# Nanobody variants against a Micrococcales multi-ubiquitin domain-containing protein

The target is a multi-ubiquitin domain-containing protein from Micrococcales, possibly just one domain of it: MADQQTTTNDEFQTTDRGRPNGNVIQIFVNARPHLVDDKEVSYEQVVEFAFPGQAPGADTEYIVTYTRAQHGNESGSLTPTGRIRVKKGTSFAVQITTRS

The starting nanobody, numbered sequentially along the chain, is: QVQLQESGGGLVQAGGSLRLSCTTSGFTSSIYAISWFRQAPGEEREFVGAIFIEVGPTAYADSVKGRFTISRDNAKNTFYLQMNSLKTEDTAVYYCAAITSKYRLVLEPSSYDYWGQGTQVTVSS

All structures and binding effects here are computed predictions that experiments would still have to confirm.

## The CDR2 and CDR3 loops

The first variant is F52W, in the nanobody's CDR2, where F52 rests against target V24 and D37. It is predicted to bind worse than the start, which is retained. The model cannot place this variant reliably, but the larger indole may fit poorly in a space that suits a phenyl ring.

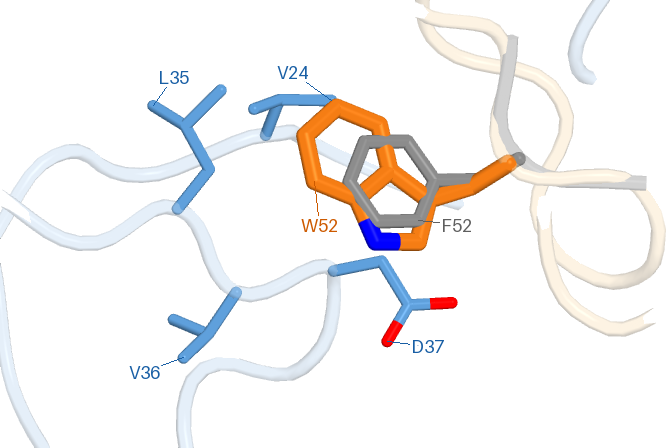
F52W is overlaid on the earlier pose, with the old side chain gray, the new one orange and target V24, L35, V36 and D37 blue. Dashes in these pictures mark polar contacts in a single prediction; only those that persist from model to model count as bonds in the text.

In CDR3, L107F replaces a leucine nestled among target F12, P33, H34 and L35. Predicted binding is worse, so leucine stays. No dependable pose emerges; both residues are hydrophobic, which suggests the ring's size or shape is the problem.

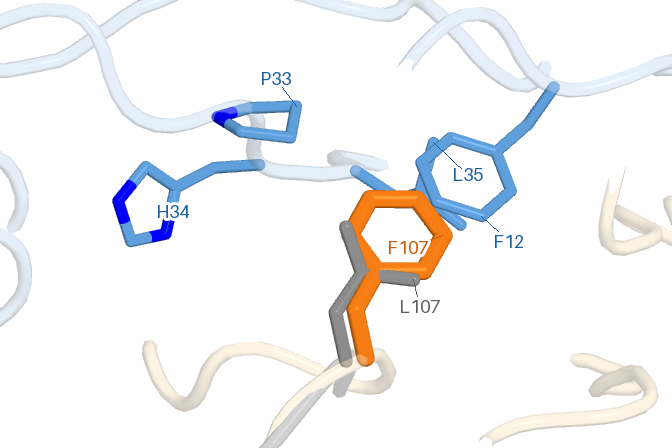
L107F is overlaid on the earlier pose beside target F12, P33, H34 and L35.

E54R reverses the charge of a CDR2 residue with no consistent target contact. This variant is predicted to bind better and becomes the best design so far. Arginine finds no lasting partner either, so contacts do not explain the gain. A positive charge may simply suit the neighborhood of the target's acidic D37 and D38.

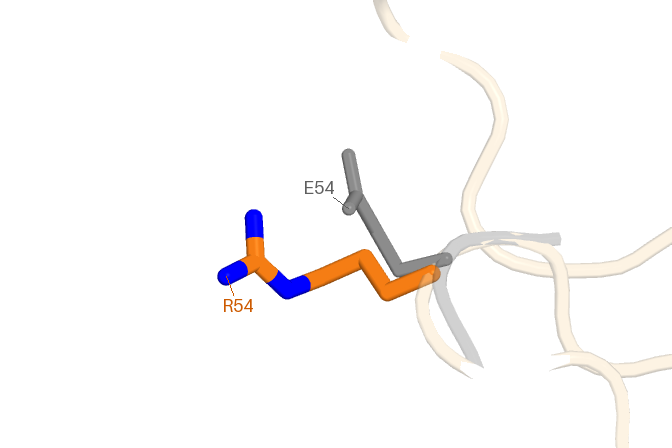
E54R is shown with no target residue close enough to draw.

With R54 in place, Y103M swaps a CDR3 tyrosine lying against target E44 and Q45. The model predicts better binding, and the swap is carried forward. Methionine keeps both contacts and also reaches target E48, perhaps because a flexible chain follows this helix more closely than a rigid ring.

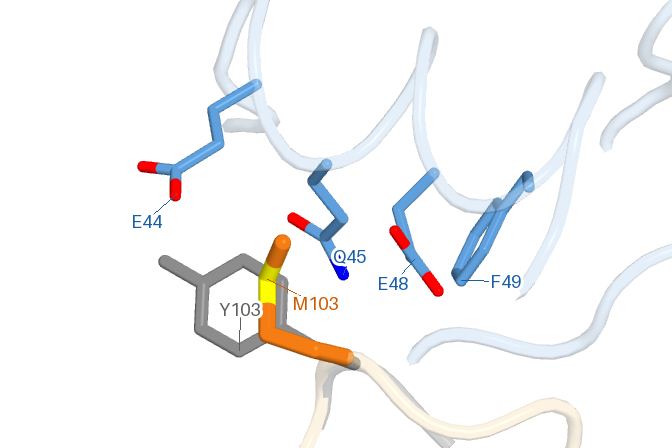
Y103M is shown with target E44, Q45, E48 and F49.

T58H changes a CDR2 threonine that only grazes target R19 and V24. Against the best design so far, now E54R+Y103M, it is predicted to bind far worse and is dropped. Its placement is uncertain, and threonine's faint contacts offer little explanation, though a ring here might disturb the loop.

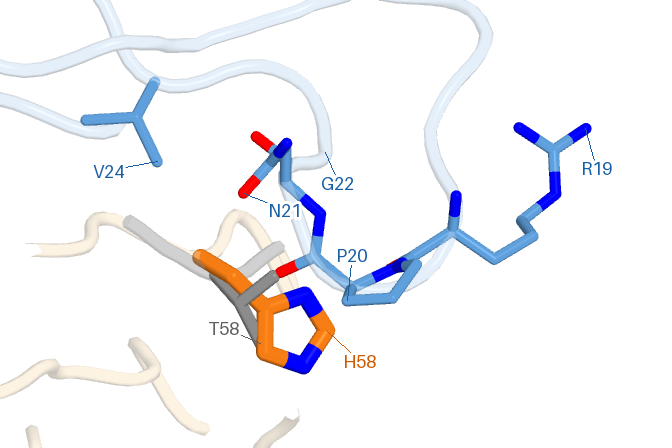
T58H is overlaid on the earlier pose near target R19, G22 and V24.

M103K puts a positive charge where methionine meets target E44, Q45 and E48. Predicted binding is much worse, so methionine remains. Despite the nearby glutamates, there is no reliable pose to support a salt bridge. The position may depend on nonpolar packing against the carbon stems of those side chains.

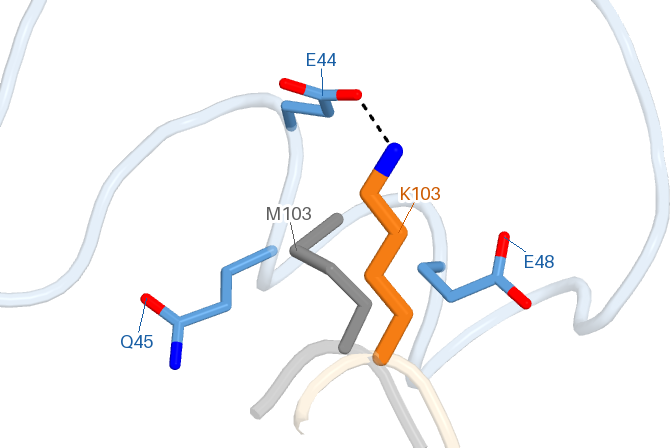
M103K is shown with target E44, Q45 and E48.

F52Y adds a hydroxyl to the ring that touches target V24 and D37. The variant is predicted to bind far worse and is set aside. Its contacts are unresolved, but the hydroxyl could be crowded, or buried without a hydrogen-bond partner.

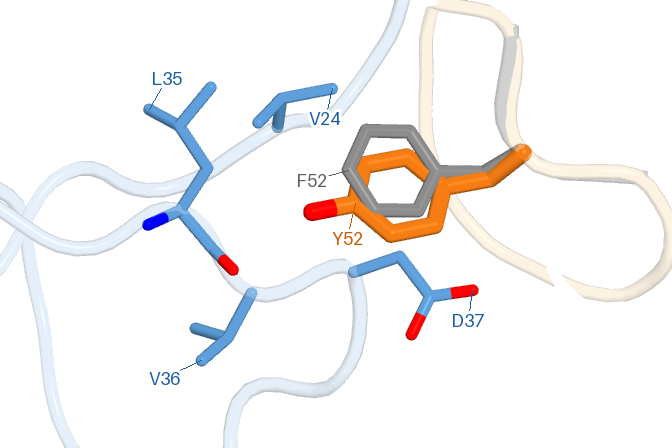
F52Y is overlaid on the earlier pose beside target V24, L35, V36 and D37.

R54L replaces the CDR2 arginine, which still lacks a stable target partner. Binding is expected to be much worse, and arginine stays. The model settles on no clear arrangement. Since both glutamate and arginine allow a defined complex, this position may prefer a polar side chain.

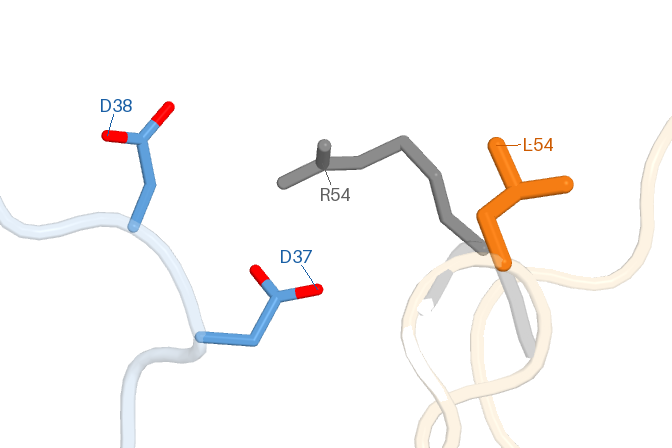
R54L is overlaid on the earlier pose near target D37 and D38.

## CDR3 against target H34, F49 and P52

L105H alters a CDR3 leucine that sits against target H34, F49 and P52. It is predicted to bind worse and is not kept. Histidine touches and hydrogen-bonds to H34 but loses F49 and P52, while nanobody P57 loses its contact with target N23. The ring may sit awkwardly enough to shift the binder.

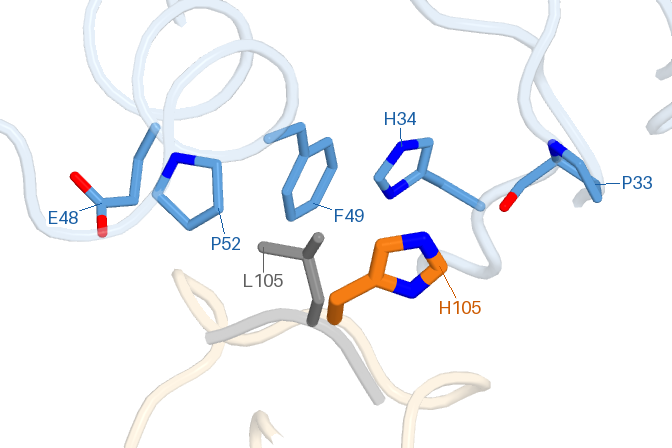
L105H is shown with target P33, H34, E48, F49 and P52.

L105F puts a larger hydrophobic residue in place of that same leucine. Here the prediction is for far worse binding, so leucine is retained. No trustworthy pose results, but together with histidine, this suggests limited room for a ring.

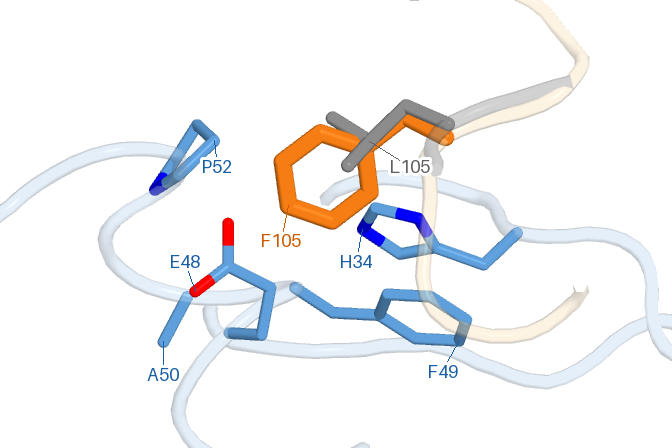
L105F is overlaid on the earlier pose near target H34, F49 and P52.

## Contacts across the three CDRs

In CDR1, Y32V replaces a tyrosine that both leans on target D37 and hydrogen-bonds to it. The swap is predicted to bind much worse and is discarded. Although the new geometry is uncertain, valine is shorter and has no hydroxyl, so it probably cannot reproduce either interaction.

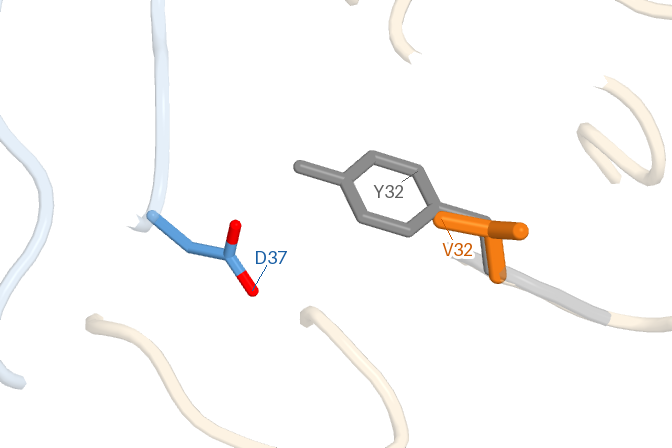
Y32V is overlaid on the earlier pose beside target D37.

F52I+A59Y changes two CDR2 residues: F52 contacts target V24 and D37, and A59 also touches V24. The pair is predicted to bind far worse, and neither swap is kept. The complex is poorly defined. Losing the flat ring, crowding the alanine's space, or both could be responsible.

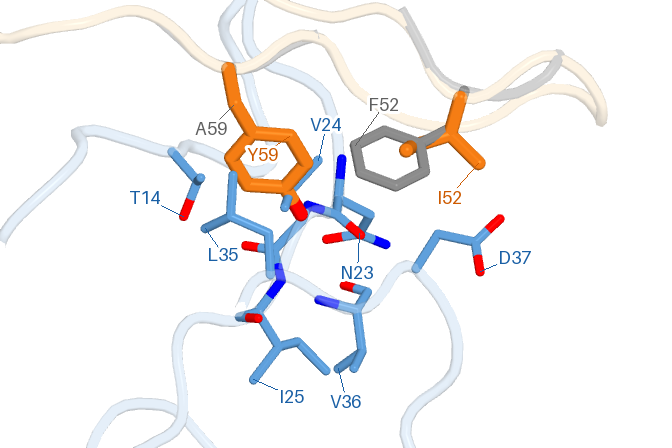
F52I+A59Y is overlaid on the earlier pose near target T14, V24, L35 and D37.

L107F returns, now on the E54R+Y103M background, where the leucine meets target F12, P33 and L35. Predicted binding is far worse than for the best design so far, and leucine stays. Again the model finds no convincing pose, supporting the idea that this patch accommodates leucine's shape more easily.

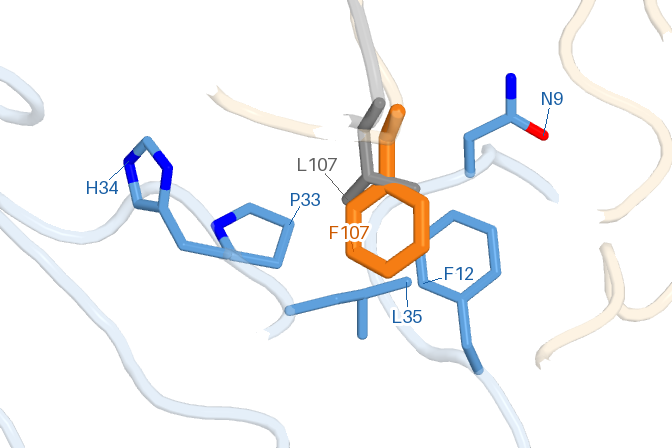
L107F is overlaid on the earlier pose near target N9, F12, P33 and L35.

T58S+K102N trims the threonine that brushes target R19 and V24 and removes a CDR3 charge. K102 has a backbone hydrogen bond with target Q45 and lies near the similarly charged target R83. This variant is predicted to bind much worse and is dropped. It cannot be positioned with confidence; any relief of repulsion seems outweighed, though neither swap can be blamed individually.

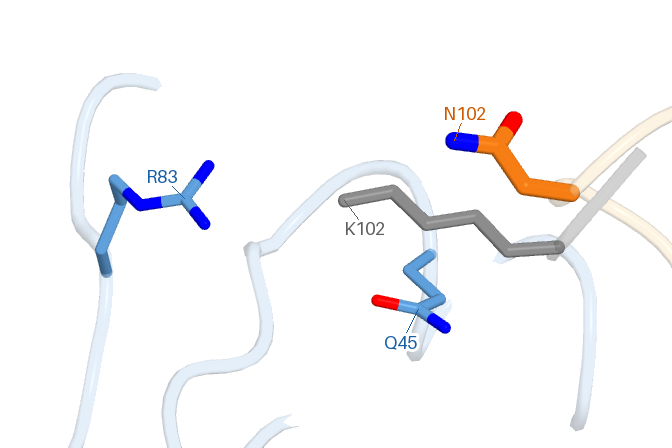
K102N, from T58S+K102N, is overlaid on the earlier pose near target Q45 and R83.

Y32E places an acid where tyrosine touches and hydrogen-bonds to target D37. Far worse binding is predicted, leaving tyrosine in place. The new contacts are unknown. Glutamate may repel D37, but neutral valine also fares badly, so losing tyrosine's ring and hydroxyl is the likelier common cause.

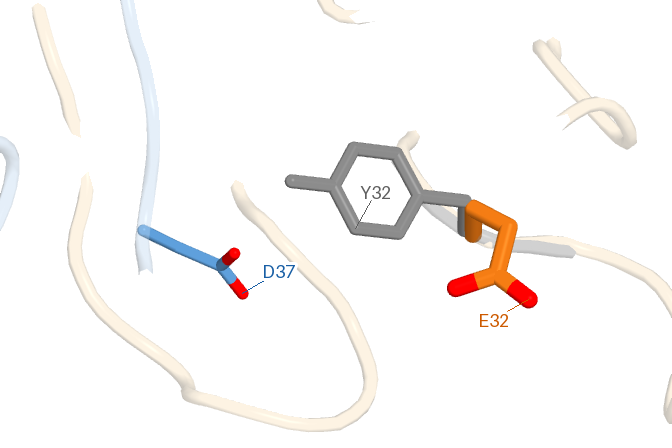
Y32E is overlaid on the earlier pose beside target D37.

F52N exchanges the ring against target V24 and D37 for a small amide. It is predicted to bind much worse and is not carried forward. The pose is unreliable, but asparagine probably offers too little nonpolar surface to cover V24.

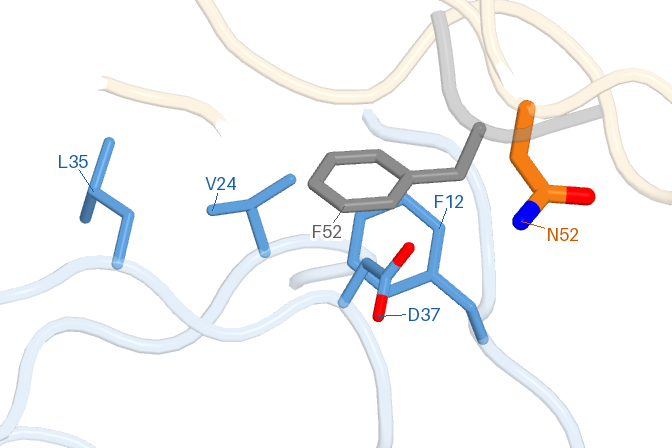
F52N is shown with target F12, V24, L35 and D37.

T58H+A59T alters neighbors in CDR2, where T58 skims target R19 and V24 and A59 rests on V24. The model predicts far worse binding, so both original residues remain. No clear binding mode appears. T58H alone causes a large predicted loss and could account for this one, leaving the effect of A59T unknown.

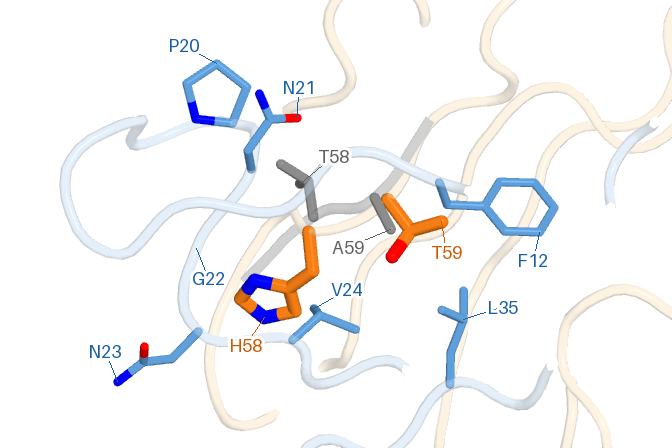
T58H+A59T is overlaid on the earlier pose near target F12, G22, V24 and L35.

## The CDR2 turn and CDR3 position 105

G56D+P57G replaces a glycine in glancing contact with target R19 and a proline lying along target G22, N23 and V24. This variant is predicted to bind far better and becomes the best design so far. D56 has no persistent target contact, and G57 only brushes V24. However, nanobody R54 now forms a salt bridge with target D38 and a hydrogen bond to the backbone of D37. Removing proline's constraint and moving the glycine plausibly reshapes the turn so that arginine can reach them, though the two swaps are not tested separately.

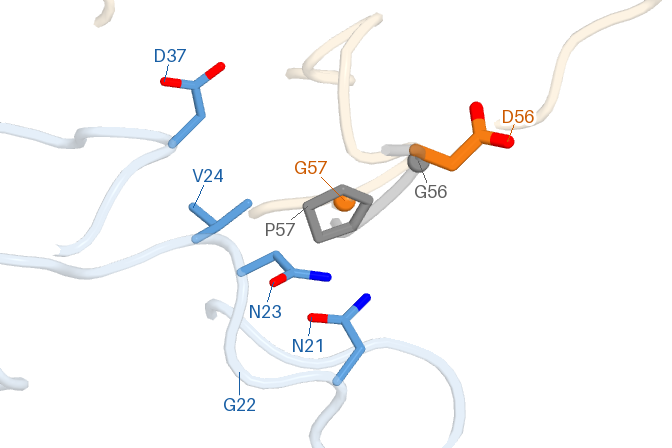
G56D+P57G is shown with target N21, G22, N23, V24 and D37.

On that background, L105N replaces the leucine against target H34, F49 and P52. It is predicted to bind about as well, and leucine is kept. Asparagine gives up F49 and P52 but still touches H34 and hydrogen-bonds to the backbone of target P33. That bond may offset the lost packing, in a side chain compact enough to avoid the trouble the rings seem to cause.

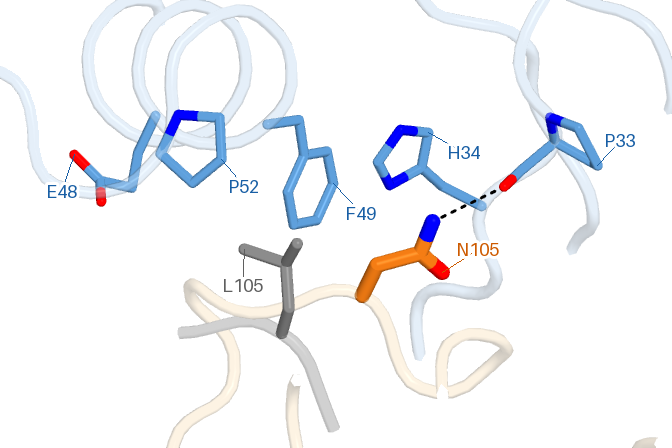
L105N is shown with target P33, H34, E48, F49 and P52.

## The whole interface

The best design overall carries E54R+G56D+P57G+Y103M and is predicted to bind far better than the start, with a confidently modelled interface.

Its sequence is: QVQLQESGGGLVQAGGSLRLSCTTSGFTSSIYAISWFRQAPGEEREFVGAIFIRVDGTAYADSVKGRFTISRDNAKNTFYLQMNSLKTEDTAVYYCAAITSKMRLVLEPSSYDYWGQGTQVTVSS

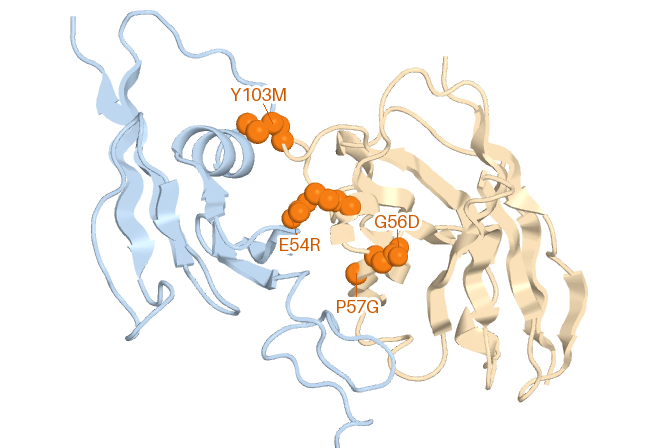
The final complex shows the target in pale blue and the nanobody in pale orange, with side chains that differ from the start as orange spheres.

The predictions favor a binder that surrounds the target's acidic D37 and D38. Nanobody Y32 supplies a ring and hydrogen bonds to D37, while R54 forms salt bridges with both acids when D56 and G57 are in the turn. Position 52 favors phenylalanine against target V24, L35 and D37; larger, hydroxylated and small polar replacements are all predicted to bind worse.

In CDR3, the preferred residues are a flexible, uncharged methionine at 103 along target E44, Q45 and E48, a compact leucine or asparagine at 105 beside target H34, and leucine at 107 against target F12, P33 and L35. Framework residues F47 and Y60, which no variant tests, contact target F12 and Q13, respectively.

The predictions argue against rings at nanobody positions 105 and 107, histidine at 58, leucine at 54, and valine or glutamate at 32. They also disfavor lysine at 103, so nearby acids alone are not enough reason to add a positive charge.